Biochemist: Which surface of the target does this nanobody cover? The target is the ribosomal silencing factor RsfS from Bacillota.

Target sequence: MELSPHDLAMAMAEILLNKKAIDVQVLRIGDLSVLADYFVICTGSSSTQVKSLAEEVESRLSERGIEPHHIEGHRSTSWILLDYSSVVLHVFYQESREFYRLEHMWADAEKLDLSALGRA

Starting nanobody: EVKLVESGGGLVQPGGSLRLSCAASGFTFRYYLDGWYRQTPGKQRDLVADISTGGTTSYGDSVKGRFTISRDNTKNTVYLQMNSLKPEDTAVYYCARNVYTRGGPDPYWGQGTQVTVSS

Predicted complex (target, then binder):
Amino acid sequence: MELSPHDLAMAMAEILLNKKAIDVQVLRIGDLSVLADYFVICTGSSSTQVKSLAEEVESRLSERGIEPHHIEGHRSTSWILLDYSSVVLHVFYQESREFYRLEHMWADAEKLDLSALGRA
Amino acid sequence: EVKLVESGGGLVQPGGSLRLSCAASGFTFRYYLDGWYRQTPGKQRDLVADISTGGTTSYGDSVKGRFTISRDNTKNTVYLQMNSLKPEDTAVYYCARNVYTRGGPDPYWGQGTQVTVSS
């Protein structure tokens, strides 16, 4: 059984938090745009961690039969995009996150509460 | 063809005011982040102010209270009202529009307009 867009976004966030991603945010985009229902945004502490975070999410979701529709890596910016259609994951190195200002672009979007994910 | 054209720069005395304009054309995206950046020789571009499609603004610390970003959607034009100008505000000011596509954020830049604050 497939995950709802909400549950998929929260599953990604949990994987990222467990892998020690920095500043994980889930934005509800579906009320503002037809491009996706949710964005998941995080920061890796190094270009190596950026790759590792993206690979972990992809690997863990693949174990559940969930595959991305599109993957994009930006060699010069240490930024990886995983497009799961209803949910889009952005993994940034800190400078790339500051440069693209994605959460400022979507400042009107609801930010989901992630505190429950730490309460196993 | 997408295009950003800045205007309104010039020479002004300390304490003076200028209003920069950035006319945007050719964009078809419904969500974007408009902003003003500035750059002095040998330094990176610094954020001055930005404004979301929904009107949420943010400002660099050195300009808070002195500069105001706004947008006129009927003219597709972004403004930067600069008051109480100081010599350290001297820079080339760039307009930017950051759009979001299926490939992620995609920023576009104008060519810049010089602002010089000198007595």

Structural biologist: It covers a largely hydrophobic face of a beta sheet, the loop around Leu35, and the partly helical stretch from Phe99 to Asp108. All structures and outcomes here are computed by a model, not measured at the bench. Numbering is sequential along each chain, with no antibody scheme.

Biochemist: Each trial starts from the best design so far, the reference. The first gives the binder glycine in place of Tyr31, asparagine in place of Gly54 and phenylalanine in place of Tyr100. What happens?

Structural biologist: Tyr31 in CDR1 rests on target Leu32 and Trp106, and the Gly54 backbone in CDR2 hydrogen-bonds to target Asp108. Tyr100 in CDR3 sits among target Leu35, Phe39, Leu102, Met105 and Trp106, bonding to His90. The variant ranks worse. The phenylalanine stays in that pocket, but both hydrogen bonds and the Tyr31 packing disappear, so no single substitution can be blamed.

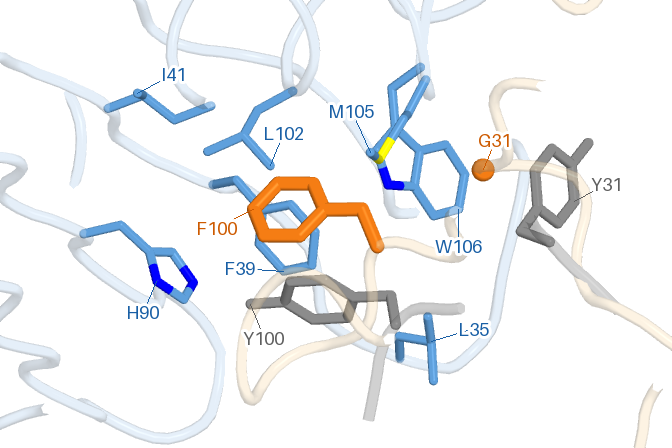
Phenylalanine in place of Tyr100 and glycine in place of Tyr31 near target His90 and Trp106, with old side chains gray, new ones orange and target residues blue. Only one of the repeated predictions is pictured each time, with dashes for its possible hydrogen bonds; the text goes by what most predictions agree on, which may be fewer bonds.

Biochemist: What about tyrosine in place of Gly103?

Structural biologist: This CDR3 glycine only grazes target Glu72, Trp79 and Leu81. The result is a poorer predicted binder. The model cannot place it reliably, so there are no contacts to explain why.

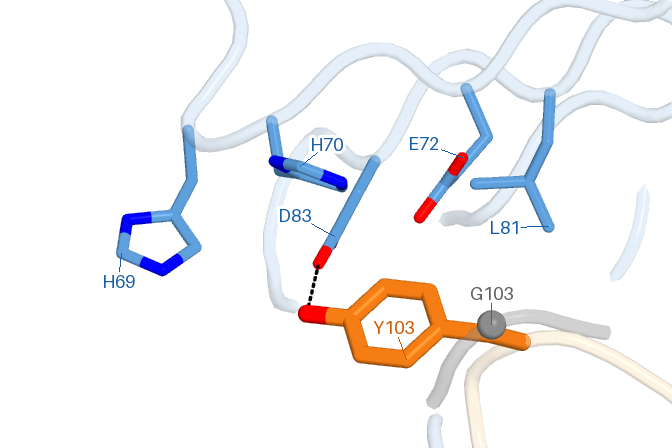
Tyrosine in place of Gly103, with target His70, Glu72 and Leu81.

Biochemist: And leucine in place of Pro105?

Structural biologist: The proline, also in CDR3, lies against Trp79 and the target's own Tyr100. The calculation strongly disfavors the change. No dependable pose emerges; perhaps leucine's shape fits this stretch of loop badly.

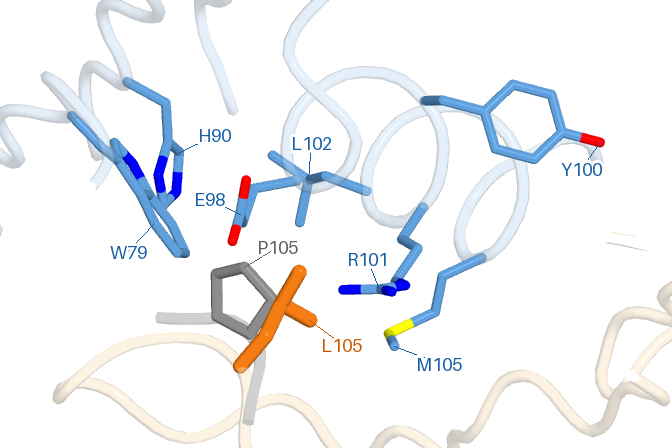
Leucine in place of Pro105, with target Trp79 and Tyr100.

Biochemist: How does serine in place of Val99 fare?

Structural biologist: Val99 in CDR3 just brushes target Met105. The modelled interaction gets weaker. Serine makes the same faint contact, so the interface offers no explanation, though valine may help support the loop.

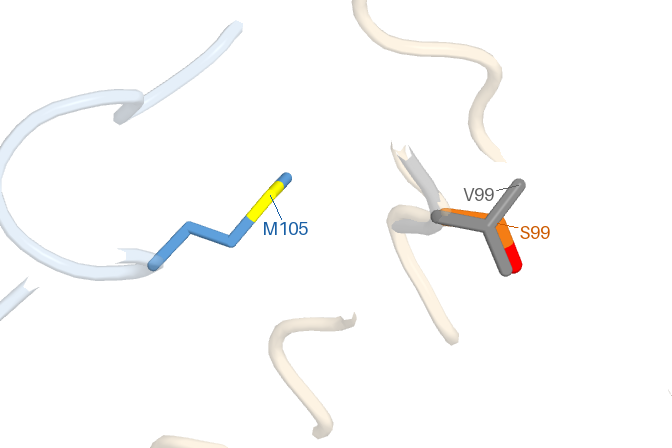
Serine in place of Val99, beside target Met105.

Biochemist: Suppose the binder gets phenylalanine in place of Tyr100, alone.

Structural biologist: The tyrosine fills its pocket and hydrogen-bonds to target His90. Without the hydroxyl, the design ranks worse. The ring still meets target Phe39, His90, Met105 and Trp106, but loses the bond and its packing with Leu35 and Leu102. The hydroxyl probably helps seat it.

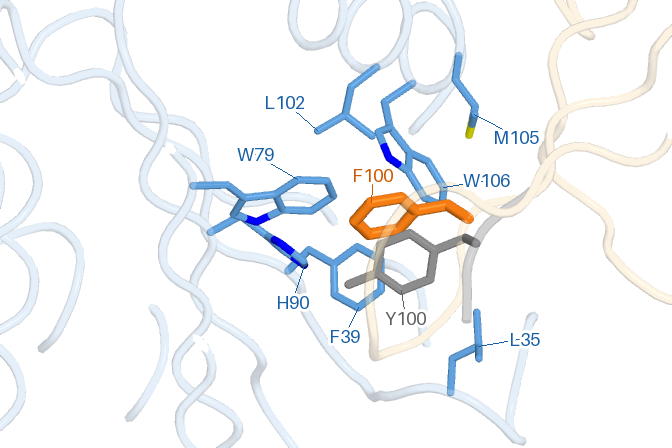
Phenylalanine in place of binder Tyr100, among target Phe39, His90 and Trp106.

Biochemist: And histidine in place of that Tyr100?

Structural biologist: The starting point is the same pocket and the same bond to target His90. This is a poorer predicted binder. Histidine keeps the bond but no longer packs against His90 or Met105, and binder Thr56 loses its bond to target Asp108. The site seems to reward a large ring and a polar group together.

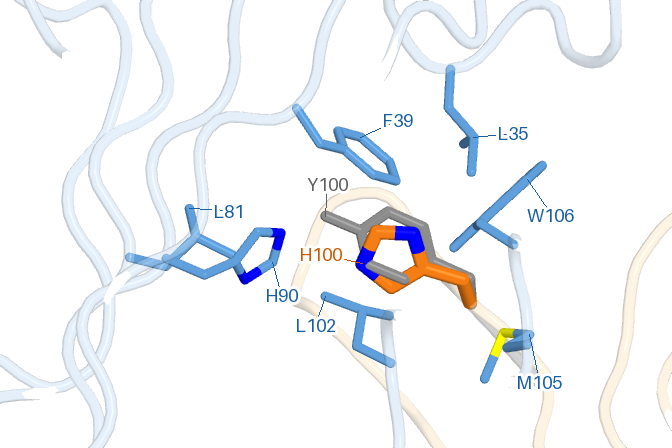
Histidine in place of binder Tyr100, among target Leu35, Phe39 and His90.

Biochemist: What does phenylalanine in place of Pro105 do?

Structural biologist: It replaces the compact ring resting on target Trp79 and Tyr100. The design ranks far worse, with no trustworthy placement. As with leucine, bulk branching farther from the backbone may be hard to accommodate.

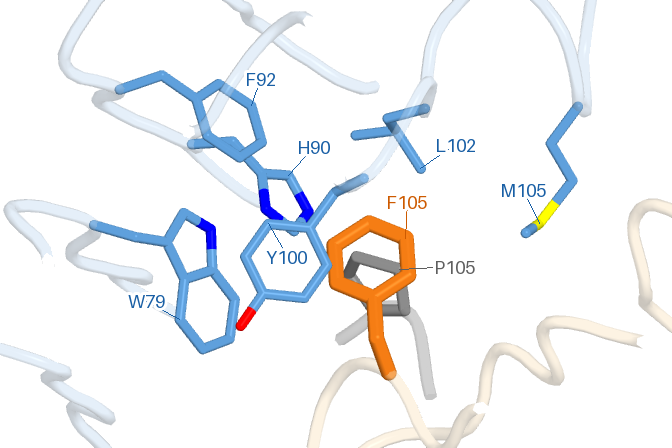
Phenylalanine in place of Pro105, with target Trp79, Phe92 and Tyr100.

Biochemist: How about isoleucine in place of Thr53?

Structural biologist: Thr53 in CDR2 has no consistent target contact. The modelled interaction gets stronger, and this becomes the reference. Isoleucine packs against target Met105 and Trp106 and forms a backbone-to-backbone hydrogen bond with Met105. Binder Tyr31 also trades target Leu32 for Leu35 and a bond to the Val34 backbone. A nonpolar side chain plausibly settles CDR2 onto this greasy patch.

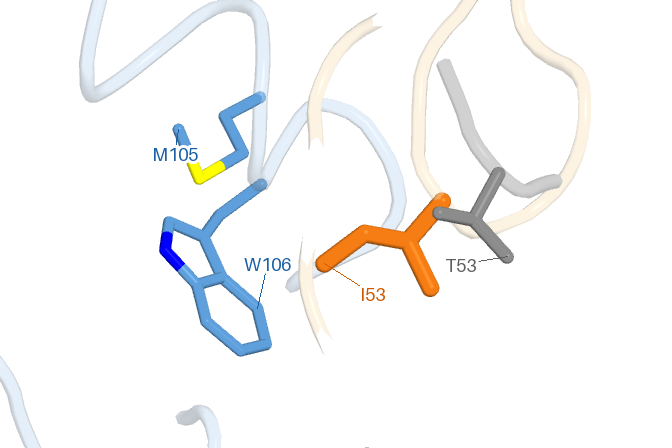
Isoleucine in place of Thr53, beside target Met105 and Trp106.

Biochemist: And glutamate in place of Asp50?

Structural biologist: Asp50 in CDR2 forms a salt bridge with target Arg101. Glutamate is favored by the calculation and is carried forward. It keeps the bridge and adds packing and a hydrogen bond with target His104, although binder framework residue Leu47 leaves Arg101. The extra methylene likely lets one acid reach both partners.

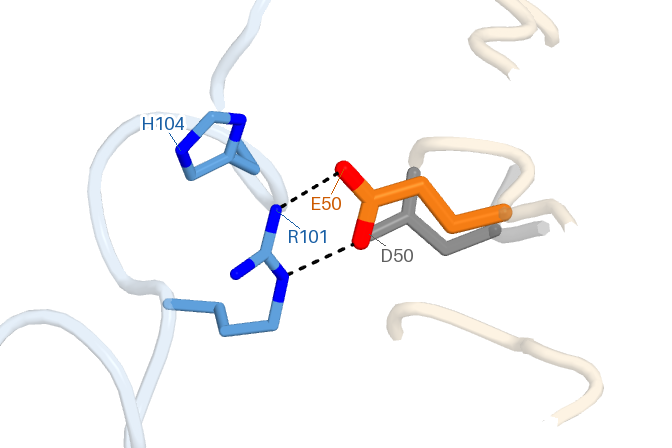
Glutamate in place of Asp50, with target Arg101 and His104.

Biochemist: What if the binder takes asparagine in place of Tyr31, histidine in place of Ser52 and tryptophan in place of Tyr100?

Structural biologist: Tyr31 lies on target Ser33, Leu35 and Trp106, Ser52 in CDR2 bonds to target Asp108, and Tyr100 occupies the His90 pocket. The combination is a much poorer predicted binder, without a reliable pose. Tryptophan may overfill the pocket, but its effect cannot be separated from the others.

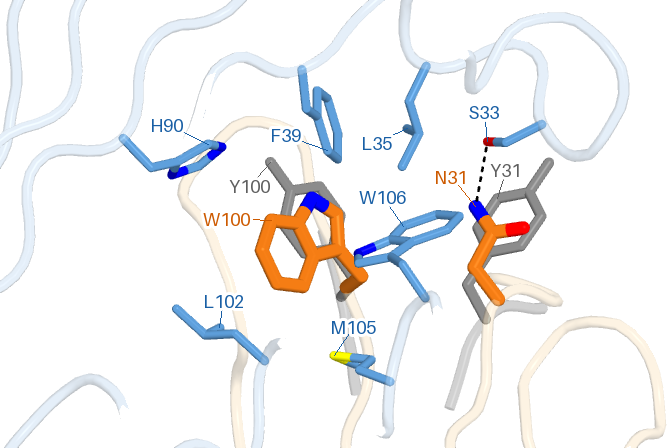
Tryptophan in place of binder Tyr100 and asparagine in place of Tyr31, with target Leu35, His90 and Trp106.

Biochemist: What comes of valine in place of Pro107?

Structural biologist: This CDR3 proline leans on target Phe99 and Tyr100. Valine ranks better and joins the reference. It touches the same aromatic pair, while binder Asn98 gains a bond to the Phe99 backbone and stops packing against target Met105. Removing proline's constraint may let the loop adjust.

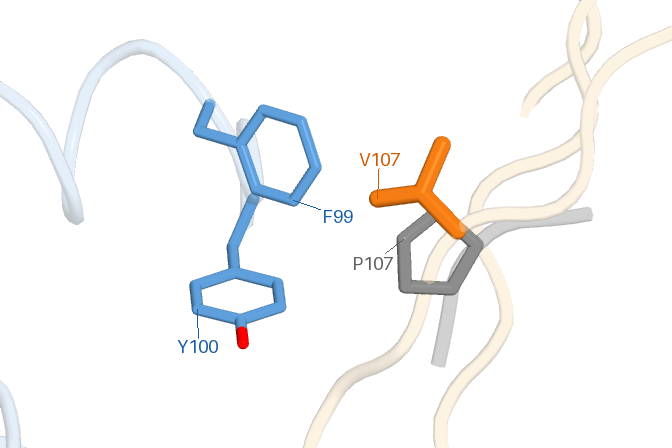
Valine in place of Pro107, beside target Phe99 and Tyr100.

Biochemist: And serine in place of Asn98?

Structural biologist: Asn98 in CDR3 now hydrogen-bonds to the backbone of target Phe99 and Tyr100. With serine, the modelled interaction weakens. Only glancing contacts with target Tyr100 and Met105 remain, probably because serine is too short to span the gap.

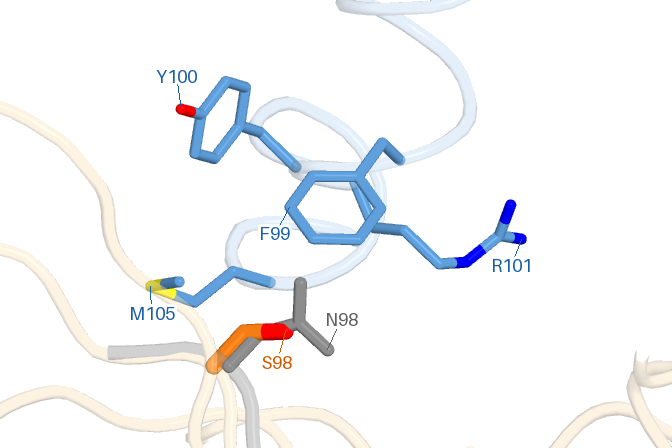
Serine in place of Asn98, with target Phe99, Tyr100 and Met105.

Biochemist: Take valine in place of Leu33, tyrosine in place of Gly104 and glutamine in place of Val107. What then?

Structural biologist: Leu33 in CDR1 contacts target Arg101, His104 and Met105. In CDR3, Gly104 skims target Trp79 and Leu81, and Val107 covers target Phe99 and Tyr100. The set is heavily disfavored by the calculation. Val33 retains only Met105, Gln107 only Phe99, and Tyr104 meets target Glu72. Thinner packing could be the cause, though the three are confounded.

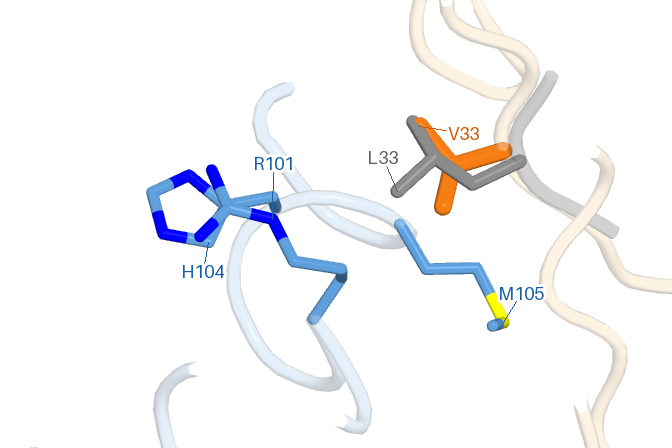
Valine in place of Leu33, with target Arg101, His104 and Met105.

Biochemist: How does alanine in place of Gly54 compare?

Structural biologist: The glycine backbone bonds to target Asp108. Alanine ranks about the same, so the reference stands. Packing against Asp108 replaces the bond, and binder Leu33 loses target Arg101; gain and losses may roughly cancel.

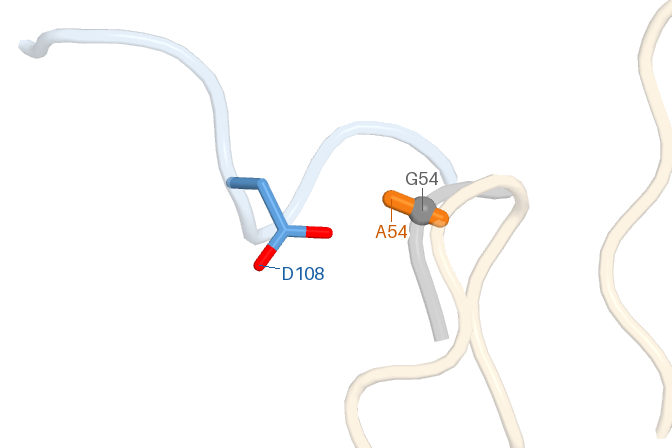
Alanine in place of Gly54, beside target Asp108.

Biochemist: What about serine in place of Arg30, aspartate in place of Glu50 and arginine in place of Gly103?

Structural biologist: Arg30 in CDR1 hardly reaches target Val34, Glu50 holds target Arg101 and His104, and Gly103 grazes target Glu72 and Trp79. Predicted binding is essentially unchanged, and none is kept. Ser30 has no steady partner, Asp50 keeps Arg101 but loses His104, and Arg103 makes a salt bridge with Glu72. That bridge might offset the shorter acid.

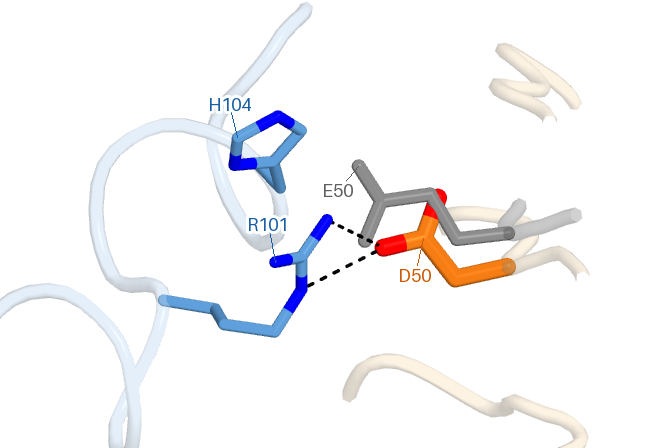
Aspartate in place of Glu50, with target Arg101 and His104.

Biochemist: And histidine in place of Tyr32, valine in place of Ile53 and tyrosine in place of Gly103?

Structural biologist: Tyr32 in CDR1 brushes target Met105, Ile53 engages Met105 and Trp106, and Gly103 sits lightly by target Glu72 and Trp79. This is a better predicted binder, and all three enter the reference. His32 and Val53 keep their predecessors' contacts, and Tyr103 packs against Glu72. Binder Pro105 gains target Phe92, while Glu50 loses its packing with His104. Tyr103 alone ranked worse earlier, so either its effect depends on context or the other substitutions outweigh it.

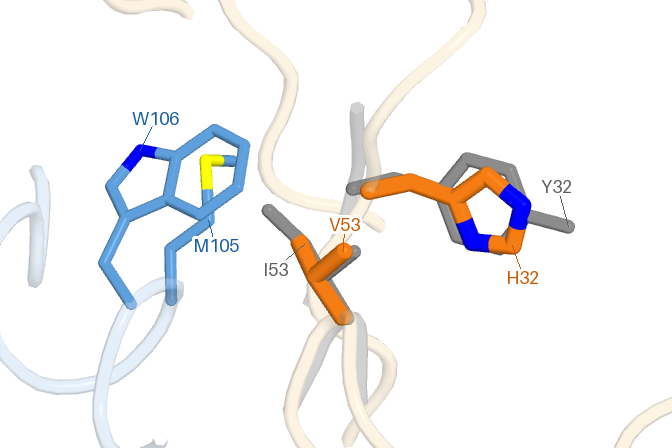
Valine in place of Ile53 and histidine in place of Tyr32, with target Met105 and Trp106.

Biochemist: Suppose the binder has glutamine in place of Tyr31, asparagine in place of Gly54 and tryptophan in place of Tyr100.

Structural biologist: Tyr31 contacts the target's Ser33 to Leu35 loop and Trp106, Gly54 bonds to target Asp108, and Tyr100 to target His90. The modelled interaction gets far weaker, and no convincing pose is found. Every trial replacing both tyrosines has lost ground, which suggests they matter but does not isolate tryptophan.

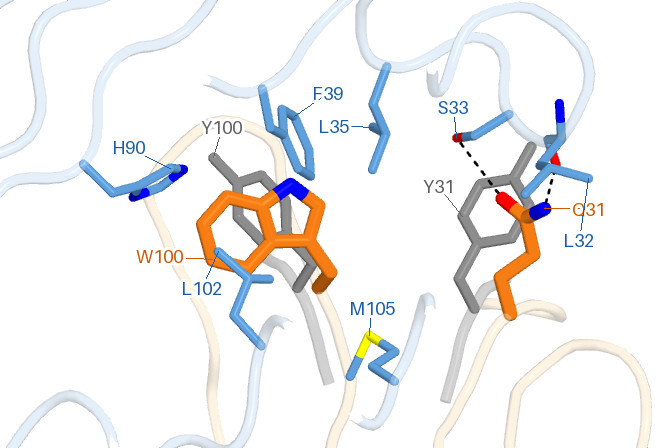
Tryptophan in place of binder Tyr100 and glutamine in place of Tyr31, with target Ser33, Leu35 and His90.

Biochemist: What happens with leucine in place of Glu50?

Structural biologist: The glutamate pairs with target Arg101 and bonds to His104. Leucine ranks far worse. It touches Arg101 but can make neither polar interaction, and the pose shifts: binder Tyr31 slips from target Ser33, Val34 and Leu35 to Leu32, while binder Tyr37 meets target Phe99. The charge pair probably helps orient the whole nanobody.

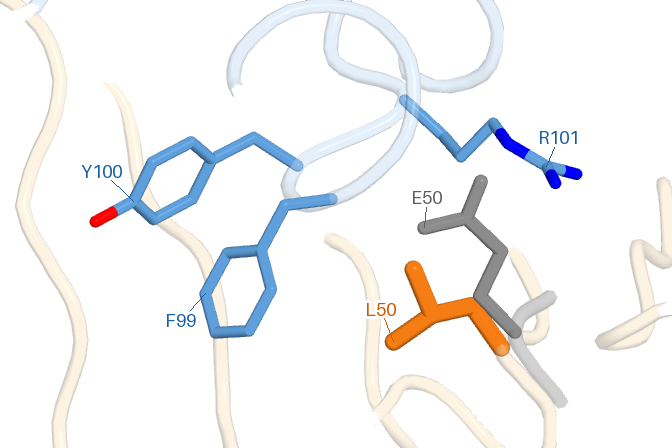
Leucine in place of Glu50, with the old binder laid onto the new pose near target Phe99, Tyr100 and Arg101.

Biochemist: And isoleucine in place of Pro105?

Structural biologist: Proline now touches target Trp79, Phe92 and Tyr100. The calculation has no real preference, so proline stays. Isoleucine keeps Trp79 and Tyr100 and swaps Phe92 for Leu102. Binder Tyr103 gains target His70 and His74, while Asn98 and Val107 each lose a contact. Proline is thus replaceable here. Branching near the backbone may fit better than leucine or phenylalanine does, but those were tried in an earlier design.

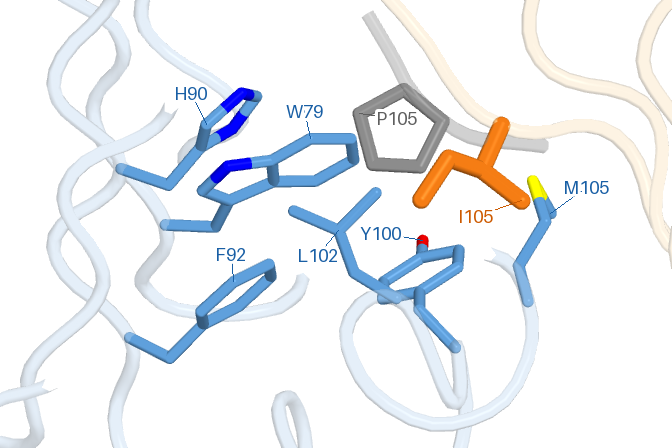
Isoleucine in place of Pro105, with target Trp79, Tyr100 and Leu102.

Biochemist: Which design comes out best overall?

Structural biologist: The one with histidine in place of Tyr32, glutamate in place of Asp50, valine in place of Thr53, tyrosine in place of Gly103 and valine in place of Pro107. It ranks far better than the start, and its interface is confidently predicted.

Final nanobody: EVKLVESGGGLVQPGGSLRLSCAASGFTFRYHLDGWYRQTPGKQRDLVAEISVGGTTSYGDSVKGRFTISRDNTKNTVYLQMNSLKPEDTAVYYCARNVYTRYGPDVYWGQGTQVTVSS

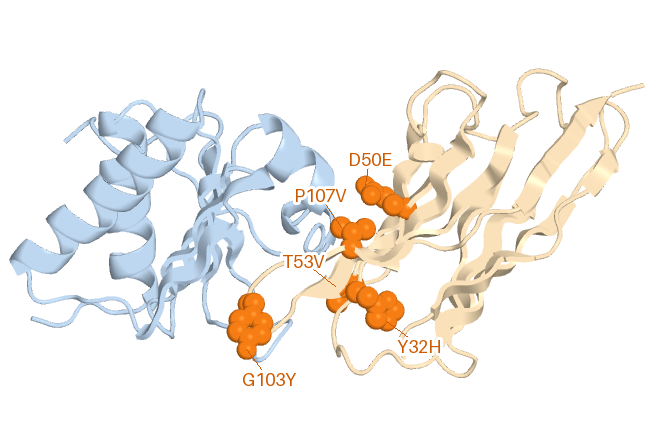
The whole final complex, with the target pale blue, the binder pale orange and side chains that differ from the start as orange spheres.

Biochemist: So what does this target want from a binder?

Structural biologist: The predictions favor tyrosine at binder position 100, filling the hydrophobic pocket and bonding to target His90, and an acid at 50, preferably glutamate, for target Arg101 and His104. They favor a branched nonpolar residue at 53 against target Met105 and Trp106, asparagine at 98 to reach the target backbone, and valine at 107 on target Phe99 and Tyr100. Position 105 takes proline or, in the final setting, isoleucine.

Around these, binder Tyr31 and Leu33 supply packing, though they were changed only in combinations, and Ser52, Gly54 and Thr56 bond to target Asp108. The calculations argue against leucine at 50, serine at 98 or 99, leucine or phenylalanine at 105, and other aromatic rings at 100.